Student: How does an antibody grip a site where small alanines and other greasy side chains lie among exposed acids? The target is a bacterial RidA family protein, and each chain is numbered sequentially.

Target: MTSKSLTKPMATYVHTRRVGSLLFVAGQGSRDPVTNAYAGVTRDSMGLVTAHDIAAQTAAVLANVERALKAEGLSRADLVDVTVFLTDMGEFQAMNEVWNEFFAATPAPTRTTVAVVRLPGDNFVEMKAIAAFPT

Starting Fv: VH: QVQLEQSGAEVKKPGSSVKVSCKASGPDFIYFKYSWVRQAPGQGLEWMGRIYPVFDIINYAQKFQGRVTFTADKSTATSYMELRSLKSEDTAVYYCARSSLSSERRGMDVWGLGTTVTVSS VL: DIVMTQSPLSLPVIPGEPASISCRSSQSLLYSNGDNSLDWYLQKPGQSPQLLIYLASNRFSGVPDRFSGSGSGTDFTLTISRVEAEDVGVYYCLQDLPGSPGTFGGGTKLEIK

Predicted complex (target, then binder):
């Protein structure tokens, strides 16, 4: 029914696709793969998002990226390039701190960070990645 | 709004072990960092270590390296600190604290009430 | 582990007067992103510690504006512009550089004369 280690895609696409020695990782959001809840989100009684914790969101996104890598026998050390999408560039520093801890003991990939008007669902950060298989 | 509920007081003999629990309310447990801090009677705060459950990143203070183990259980939203080979100087109040990295909340912004561990023969 | 040295150890203050607490680290707390990874905590009598200042100079939510933090690198100061009776307790600095063990300072007991 669903992948036990990955969130369900919201439309027809795959989490990863291999081409030669490269692995393309689709944009990963902040959903927990077990609970399907968006990380770090505070809601009012009507279910509308009233606040979010970008550090928790970033941690969930990076965990989902790594989950997708591990399903292919890779780890964060195999990341080559990551594109980061933020809904608010004012959260850049807090996102960076989670990122820096995630890569503290491994080489970091190349990175581009851009601001976007909105992301699908209750995501305030999303990451798309490319990894490489060892040769 | 998150609360940290710690397990009850413990009396232990030298050479034994203690395992203190810290249950976090609400969702998102694994996406935050949790620290353990102790305070011996009449003494200052002593940082023991930190766990980042989602990444399994653990940092121990060198003093406790080899004697302490942090674990986390996602299904119960509970962080654990186990201290082995207890000595009388391990008598203290043991606090858990949640750390945030957000732009408006940093550091250990939520603390448990503490768990008293008494080590005596 | 990074050594944190606080002074003074005891700080008697007359209500309404300023107070200043110093914290010095054995190495720079300036992280690669430009932040100083230094927090200040207050432990009131019989209570768990509470966060006052993070990243050297930012007041935590709900902390009165009479509390301020300053400093960079290895030297940091917590200042209370006008001490009130409710400020009694023990103040601790903490360094928490990402990826390394954290360390508390030895504490400064603030008390009313």
């Amino acid at each position: 029914m669903t992948s036990k280690s990955l969130t369900k895609p919201m439309a027809t696409y795959v989490h990863t696709r291999r081409v030669g020695s490269l692995l393309f990782v689709a944009g990963q959001g902040s959903r927990d793969p077990v609970t399907n809840a968006y990380a770090g989100v505070t809601r009012d009684s009507m279910g509308l998002v009233t606040a979010h914790d970008i550090a928790a969101q970033t941690a969930a996104v990076l965990a989902n990226v790594e989950r997708a890598l591990k399903a292919e026998g890779l780890s964060r050390a195999d990341l080559v390039d990551v594109t980061v999408f933020l809904t608010d560039m004012g959260e850049f520093q807090a996102m960076n701190e989670v990122w820096n801890e995630f890569f503290a003991a491994t080489p970091a990939p190349t990175r581009t960070t851009v601001a976007v008007v909105r992301l699908p669902g209750d995501n305030f950060v999303e990451m798309k990645a490319i990894a490489a298989f060892p040769t | 709004q998150v609360q940290l509920e710690q397990s009850g007081a413990e009396v232990k003999k030298p050479g034994s072990s203690v395992k203190v629990s810290c249950k976090a309310s609400g969702p998102d447990f694994i996406y935050f960092k949790y620290s353990w801090v102790r305070q011996a009677p009449g003494q200052g705060l002593e940082w023991m270590g930190r766990i980042y459950p989602v990444f399994d990143i653990i940092n121990y203070a060198q003093k406790f390296q080899g004697r302490v183990t942090f674990t986390a259980d996602k299904s119960t939203a509970t962080s654990y600190m186990e201290l082995r080979s207890l000595k009388s100087e391990d008598t203290a109040v043991y606090y858990c604290a949640r750390s945030s990295l957000s732009s408006e909340r940093r550091g250990m912004d939520v603390w448990g009430l503490g768990t008293t561990v008494t080590v005596s023969s | 582990d990074i050594v944190m040295t606080q002074s003074p150890l005891s700080l008697p203050v007359i209500p309404g007067e300023p107070a200043s607490i110093s914290c010095r680290s054995s190495q720079s707390l300036l992280y690669s992103n430009g932040d100083n990874s230094l927090d200040w905590y207050l432990q009131k009598p019989g209570q768990s510690p509470q966060l006052l200042i993070y990243l050297a100079s930012n007041r935590f939510s709900g902390v009165p504006d009479r509390f301020s933090g300053s400093g960079s690198g290895t030297d940091f100061t917590l200042t209370i512009s006008r001490v009130e009776a409710e400020d009694v307790g023990v103040y601790y600095c903490l360094q928490d550089l990402p990826g390394s063990p954290g360390t508390f300072g030895g504490g400064t007991k603030l008390e009313i004369k």

Tutor: It has to cover nonpolar surface without stranding charged groups away from water. The structures here are modelled, so every binding effect is a prediction, not a measurement.

Student: Do VH aspartate 28 to tyrosine and VH glutamate 104 to proline together improve, impair or maintain predicted binding?

Tutor: They likely impair it severely. VH Asp28 rests on target Ala39 and hydrogen-bonds to the Gly40 backbone, while VH Glu104 has no stable contact. The candidate cannot be placed reliably, so either substitution could be responsible.

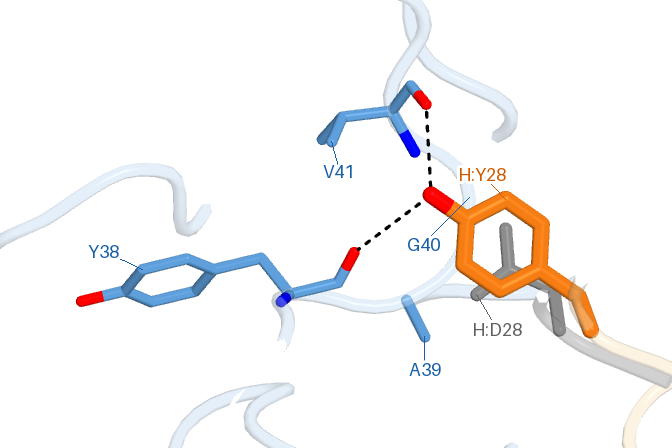
VH aspartate 28 to tyrosine near target Ala39 and Gly40, with the old side chain gray, the new one orange and the target blue. Each close-up shows one of several predicted models, with close polar atoms joined by dashes; some don't hold up in repeat predictions, and the text doesn't count them.

Student: I need to match the starting design. Do VH aspartate 28 to glycine and VH valine 54 to glutamine clear that bar?

Tutor: No, predicted binding falls far short. Glycine removes the side chain by target Gly40, and glutamine puts a polar group where valine grazes target Ala59 and Ala63. Both could hurt, but no dependable complex emerges to show how.

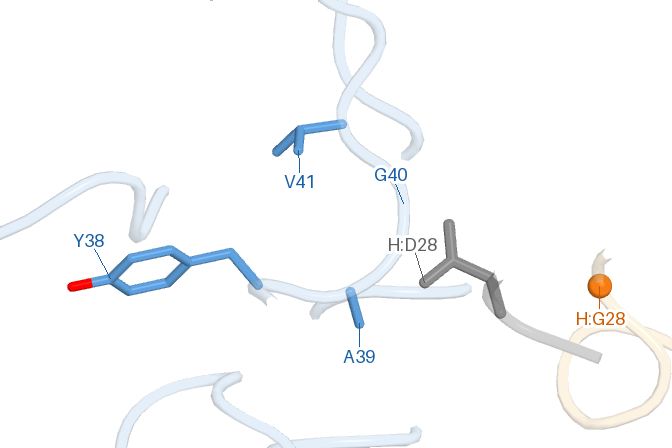
VH aspartate 28 to glycine near target Ala39 and Gly40.

Student: Going by predicted affinity, is VH tyrosine 52 to phenylalanine with VH arginine 106 to threonine worth synthesizing?

Tutor: No, it is predicted to bind much worse. VH Tyr52 lies against target Glu101, and VH Arg106 forms a salt bridge with Glu97 that short, neutral threonine cannot make. The candidate's placement is too uncertain to reveal new contacts.

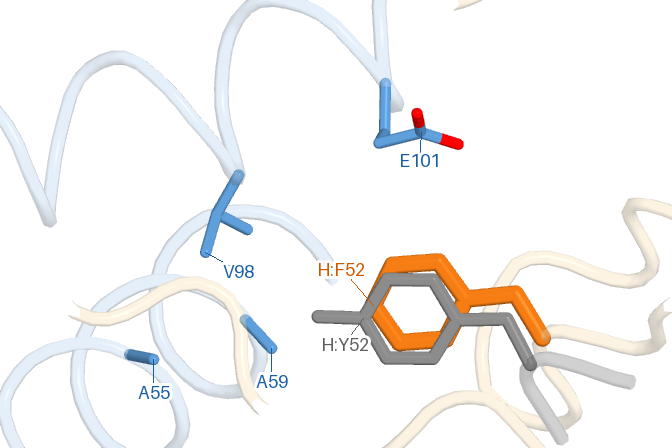
VH aromatic position 52, tyrosine to phenylalanine, near target Val98 and Glu101.

Student: Does VH tyrosine 52 to phenylalanine with VH serine 99 to lysine favour binding or disfavour it?

Tutor: The prediction favours it, and this becomes the current lead. VH Phe52 only brushes target Ala59 and Glu101. VH Lys99 approaches Asp53 and Ala55, where serine had no lasting contact, perhaps bringing useful positive charge.

The contacts explain little, since the VH Arg106 salt bridge disappears, as do hydrogen bonds from VH Ser100 to target Asp53 and VL Asp35 to Gln93. Phenylalanine is evidently tolerable here, which casts suspicion on the earlier threonine.

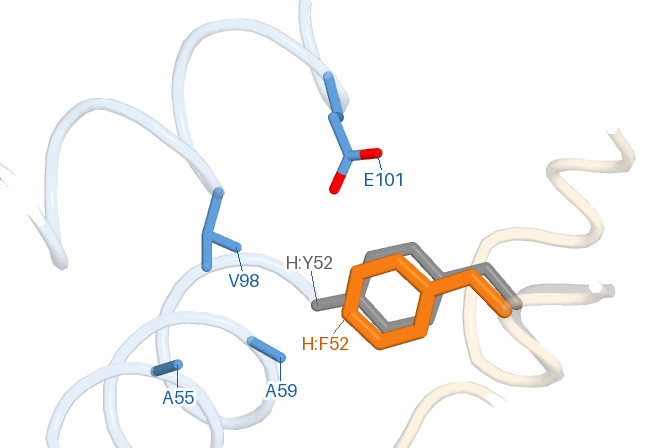
VH tyrosine 52 to phenylalanine near target Ala59 and Glu101.

Student: Are VH phenylalanine 32 to methionine and VL aspartate 35 to tyrosine expected to increase affinity?

Tutor: No, a decrease is expected. The VH ring sits against target Ala56, whereas flexible methionine just reaches Asp53. VL position 35 trades a faint touch on Gln93 for one on Glu97. Despite some new packing elsewhere, VH Tyr31 loses its hydrogen bond to target Asp32, and VH Asp28 and Phe55 leave Ala39 and Ala63, respectively.

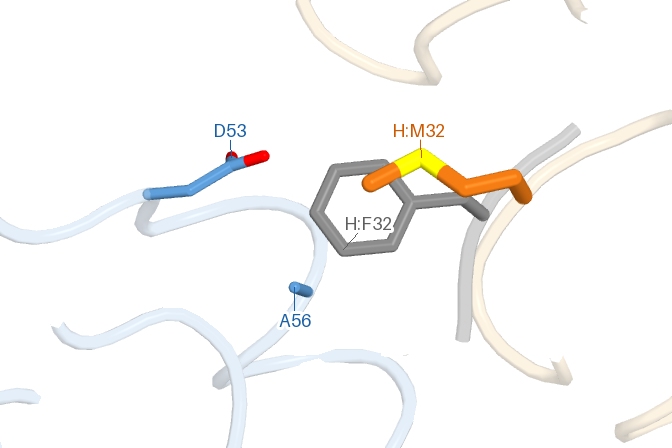
VH phenylalanine 32 to methionine near target Asp53 and Ala56.

Student: How does binding shift, if at all, with VH phenylalanine 55 to tyrosine and VL tyrosine 31 to glutamate?

Tutor: It shifts sharply downward in the prediction. VH Phe55 nestles among target Ala59, Leu62, Ala63 and Phe102. Tyrosine adds a hydrogen bond to the Ala59 backbone but loses Leu62 and Ala63, suggesting a hydroxyl fits this greasy patch poorly. VL position 31 has no firm contact either way, though added negative charge may also matter.

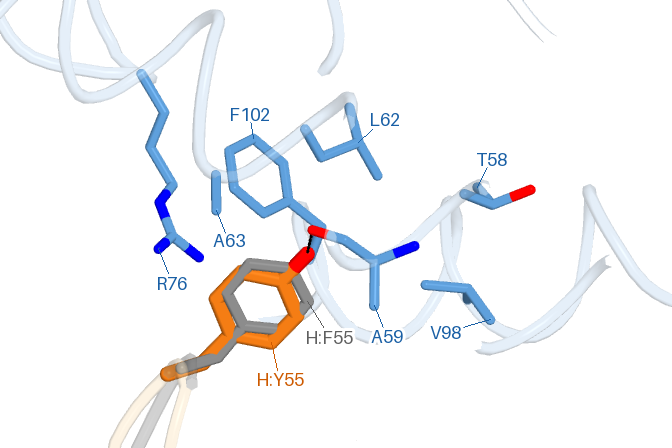
VH phenylalanine 55 to tyrosine among target Ala59, Leu62, Ala63 and Phe102.

Student: What is your estimate for VH aspartate 28 to arginine with VH valine 54 to phenylalanine?

Tutor: They are expected to impair binding greatly. Both add bulk, one beside target Ala39 and Gly40, the other beside Ala59 and Ala63, and no trustworthy arrangement results. Aromatic, tiny and positive replacements for VH Asp28 all fare badly, hinting that its hydrogen bond to the target backbone matters, though each comes with another substitution.

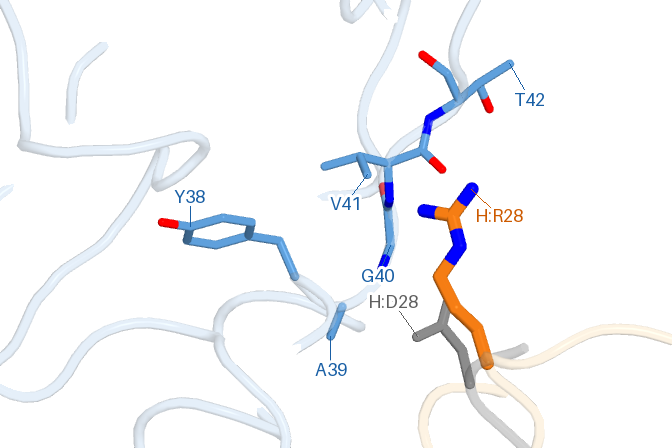
VH aspartate 28 to arginine near target Ala39 and Gly40, with the variant overlaid on the earlier design's pose.

Student: Do VH phenylalanine 52 to lysine and VH serine 102 to glutamine at least match the current lead?

Tutor: No, they are predicted to fall well short. Lysine turns a light touch on target Glu101 into a salt bridge, but glutamine gives up serine's hydrogen bond to Thr42 and only skims Asp53, Ala55 and Ala56. VH Phe55 gains Arg76 and Val98 while leaving Ala63, and the contacts with Asp32 from VH Tyr31 and Ala39 from VH Asp28 weaken or vanish. A new salt bridge need not repay such disruption.

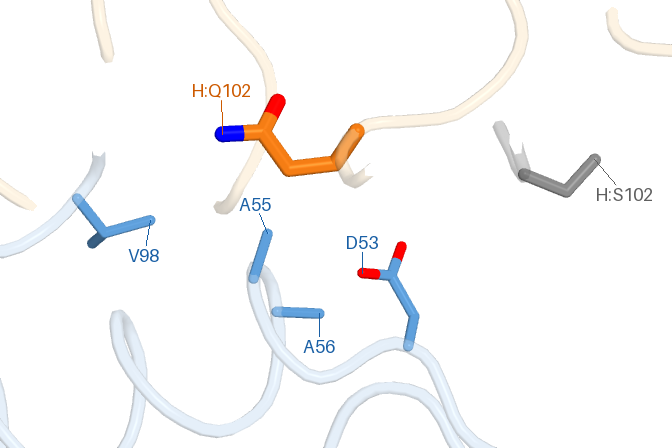
VH serine 102 to glutamine near target Asp53, Ala55 and Ala56, with the old binder overlaid on the new pose.

Student: Is VH valine 54 to threonine with VH isoleucine 57 to methionine worth making?

Tutor: No, its predicted binding is weaker. Threonine settles closer to target Ala59 than valine does, but methionine exchanges isoleucine's packing on Glu101 for glancing contacts with it, Arg76, Phe102 and Ala104. VH Phe55 gains neighbours but again leaves Ala63, and the VH Tyr31 hydrogen bond and VH Asp28 packing go. That rearrangement may be the cost.

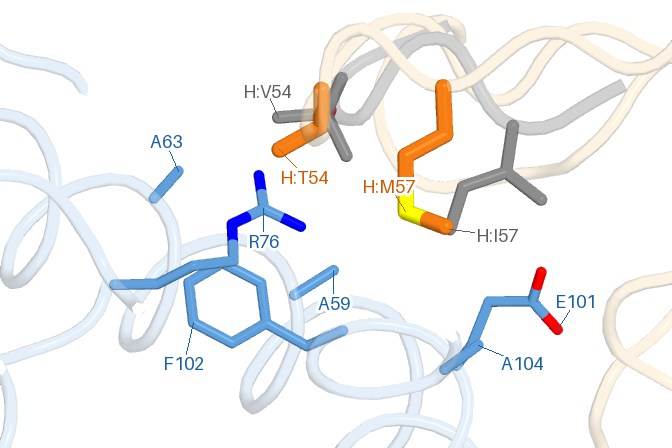
VH isoleucine 57 to methionine and valine 54 to threonine near target Ala59, Glu101 and Phe102.

Student: Do VH tyrosine 31 to arginine and VL tyrosine 31 to histidine favour binding?

Tutor: They strongly disfavour it in the model. The VH tyrosine covers target Ala39, Ala56, Ala59 and Ala60 and hydrogen-bonds to Asp32, while the VL tyrosine has no regular partner. Arginine could in principle pair with Asp32, but probably suits the alanines poorly. No convincing complex forms.

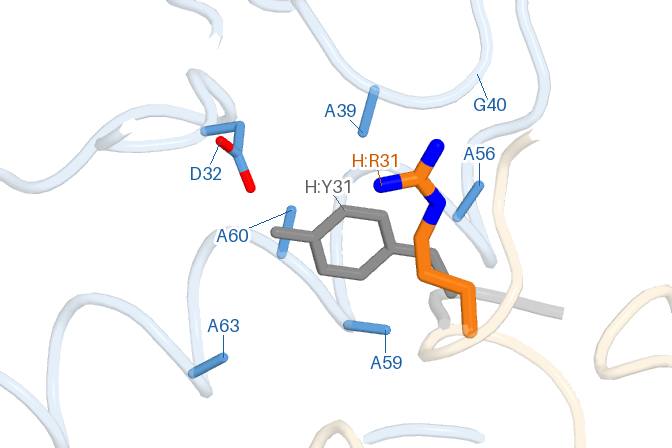
VH tyrosine 31 to arginine near target Asp32, Ala39, Ala56, Ala59 and Ala60.

Student: Is affinity expected to rise with VH tyrosine 31 to serine and VL asparagine 33 to isoleucine?

Tutor: No, a large decrease is expected. Serine keeps a hydroxyl but lacks the ring's reach, merely grazing target Ala56. Isoleucine loosens asparagine's packing on Gln93. The antibody repositions, gaining a salt bridge from VH Asp56 to target Lys70 but losing VH Asp28's hold on Ala39 and Gly40.

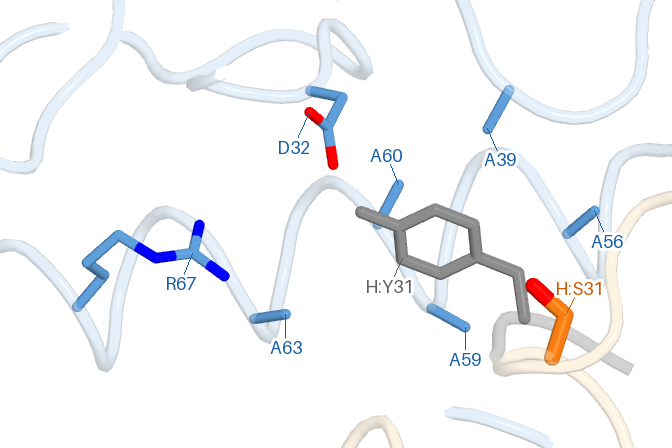
VH tyrosine 31 to serine near target Asp32, Ala56 and Ala59.

Student: Which way does binding move with VH tyrosine 31 to aspartate and VL asparagine 33 to valine?

Tutor: Steeply downward, by prediction, with no credible docking. Aspartate would strip the ring from the alanines and put an acid near target Asp32, while valine removes the amide beside Gln93. Losing the VH ring is the common thread in these position 31 candidates, though it is never isolated.

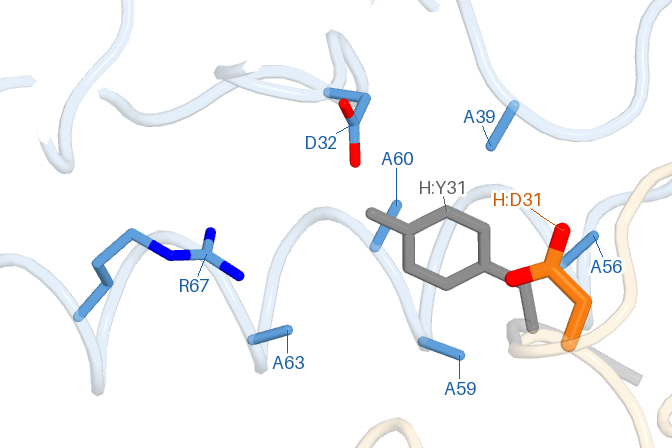
VH tyrosine 31 to aspartate near target Asp32, Ala56 and Ala59.

Student: Do VL serine 37 to tyrosine and VL proline 98 to glutamine improve, impair or maintain predicted binding?

Tutor: They likely improve it, and this candidate becomes the current lead. Neither original residue holds the target. Both replacements lie against Glu97, with tyrosine hydrogen-bonding to it and glutamine to Asn100. The antibody shifts, VH Leu101 meets target Ala55 and Glu97, and the VH Arg106 salt bridge returns. Longer polar side chains plausibly bridge a gap.

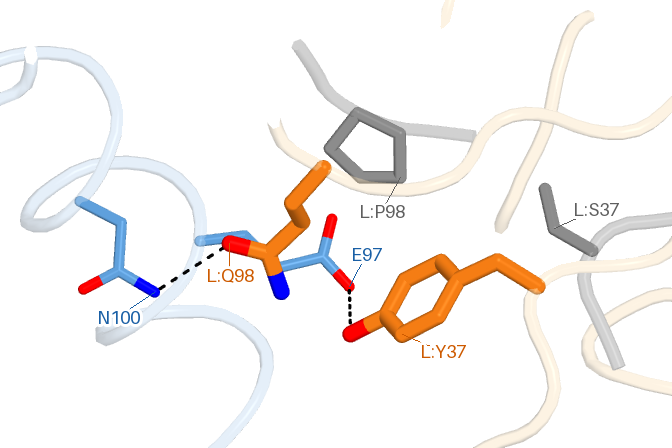
VL proline 98 to glutamine and serine 37 to tyrosine near target Glu97 and Asn100.

Student: Do VH leucine 101 to valine and VL asparagine 33 to aspartate clear the current lead's bar?

Tutor: Yes, they are predicted to surpass it, so both are kept. VH position 101 moves from target Ala55 and Glu97 to Val41 and His52. VL Asp33 stays against Gln93 but loses asparagine's hydrogen bond. VH Lys99 now forms a salt bridge with target Asp53, and VH Arg105 rests on Gln93. The smaller valine may let the loop reseat, but the pair shares the credit.

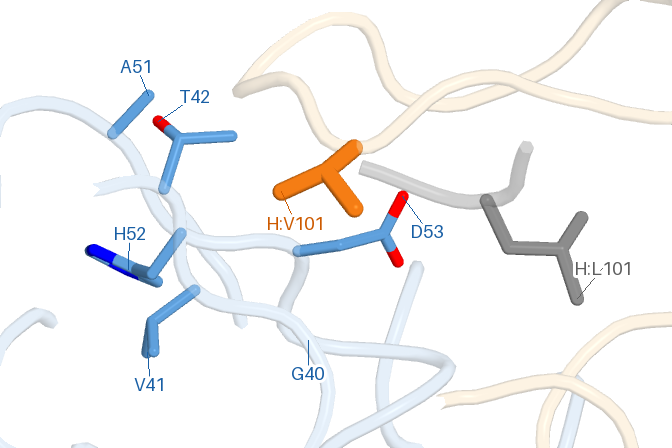
VH leucine 101 to valine near target Val41 and His52, with the old binder overlaid on the new pose.

Student: Which design is best overall?

Tutor: That last candidate, with a confidently modelled interface and far better predicted binding than the start. It carries VH Phe52, Lys99 and Val101, plus VL Asp33, Tyr37 and Gln98.

Final Fv: VH: QVQLEQSGAEVKKPGSSVKVSCKASGPDFIYFKYSWVRQAPGQGLEWMGRIFPVFDIINYAQKFQGRVTFTADKSTATSYMELRSLKSEDTAVYYCARKSVSSERRGMDVWGLGTTVTVSS VL: DIVMTQSPLSLPVIPGEPASISCRSSQSLLYSDGDNYLDWYLQKPGQSPQLLIYLASNRFSGVPDRFSGSGSGTDFTLTISRVEAEDVGVYYCLQDLQGSPGTFGGGTKLEIK

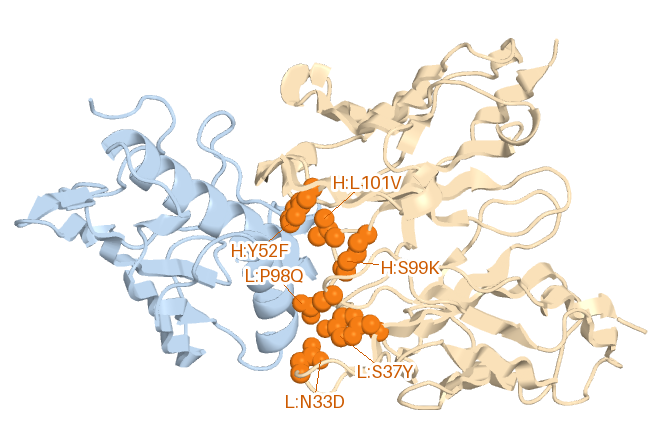
The final complex, with the target pale blue, the binder pale orange and side chains that differ from the start as orange spheres.

Student: So what does this target want?

Tutor: The predictions favour aromatic rings over its nonpolar surface: VH Tyr31 spanning the alanines and reaching Asp32, VH Phe32 on Ala56, VH Phe52 on Ala59 and Val98, and VH Phe55 by Leu62 and Phe102. They favour compact VH Asp28 at the Gly40 backbone, and branched VH Ile57 and Val101 against Glu101 and Val41, respectively.

Target acids Asp32, Asp53, Glu97 and Glu101 pair with VH Lys74, Lys99, Arg106 and Lys33, in that order, while VL Tyr31 and Gln98 offer hydrogen bonds to Asn100. With the caveat that substitutions come in pairs, the predictions argue against replacing VH Asp28 or Tyr31, adding a hydroxyl to VH Phe55, or chasing a new polar contact at the expense of existing packing.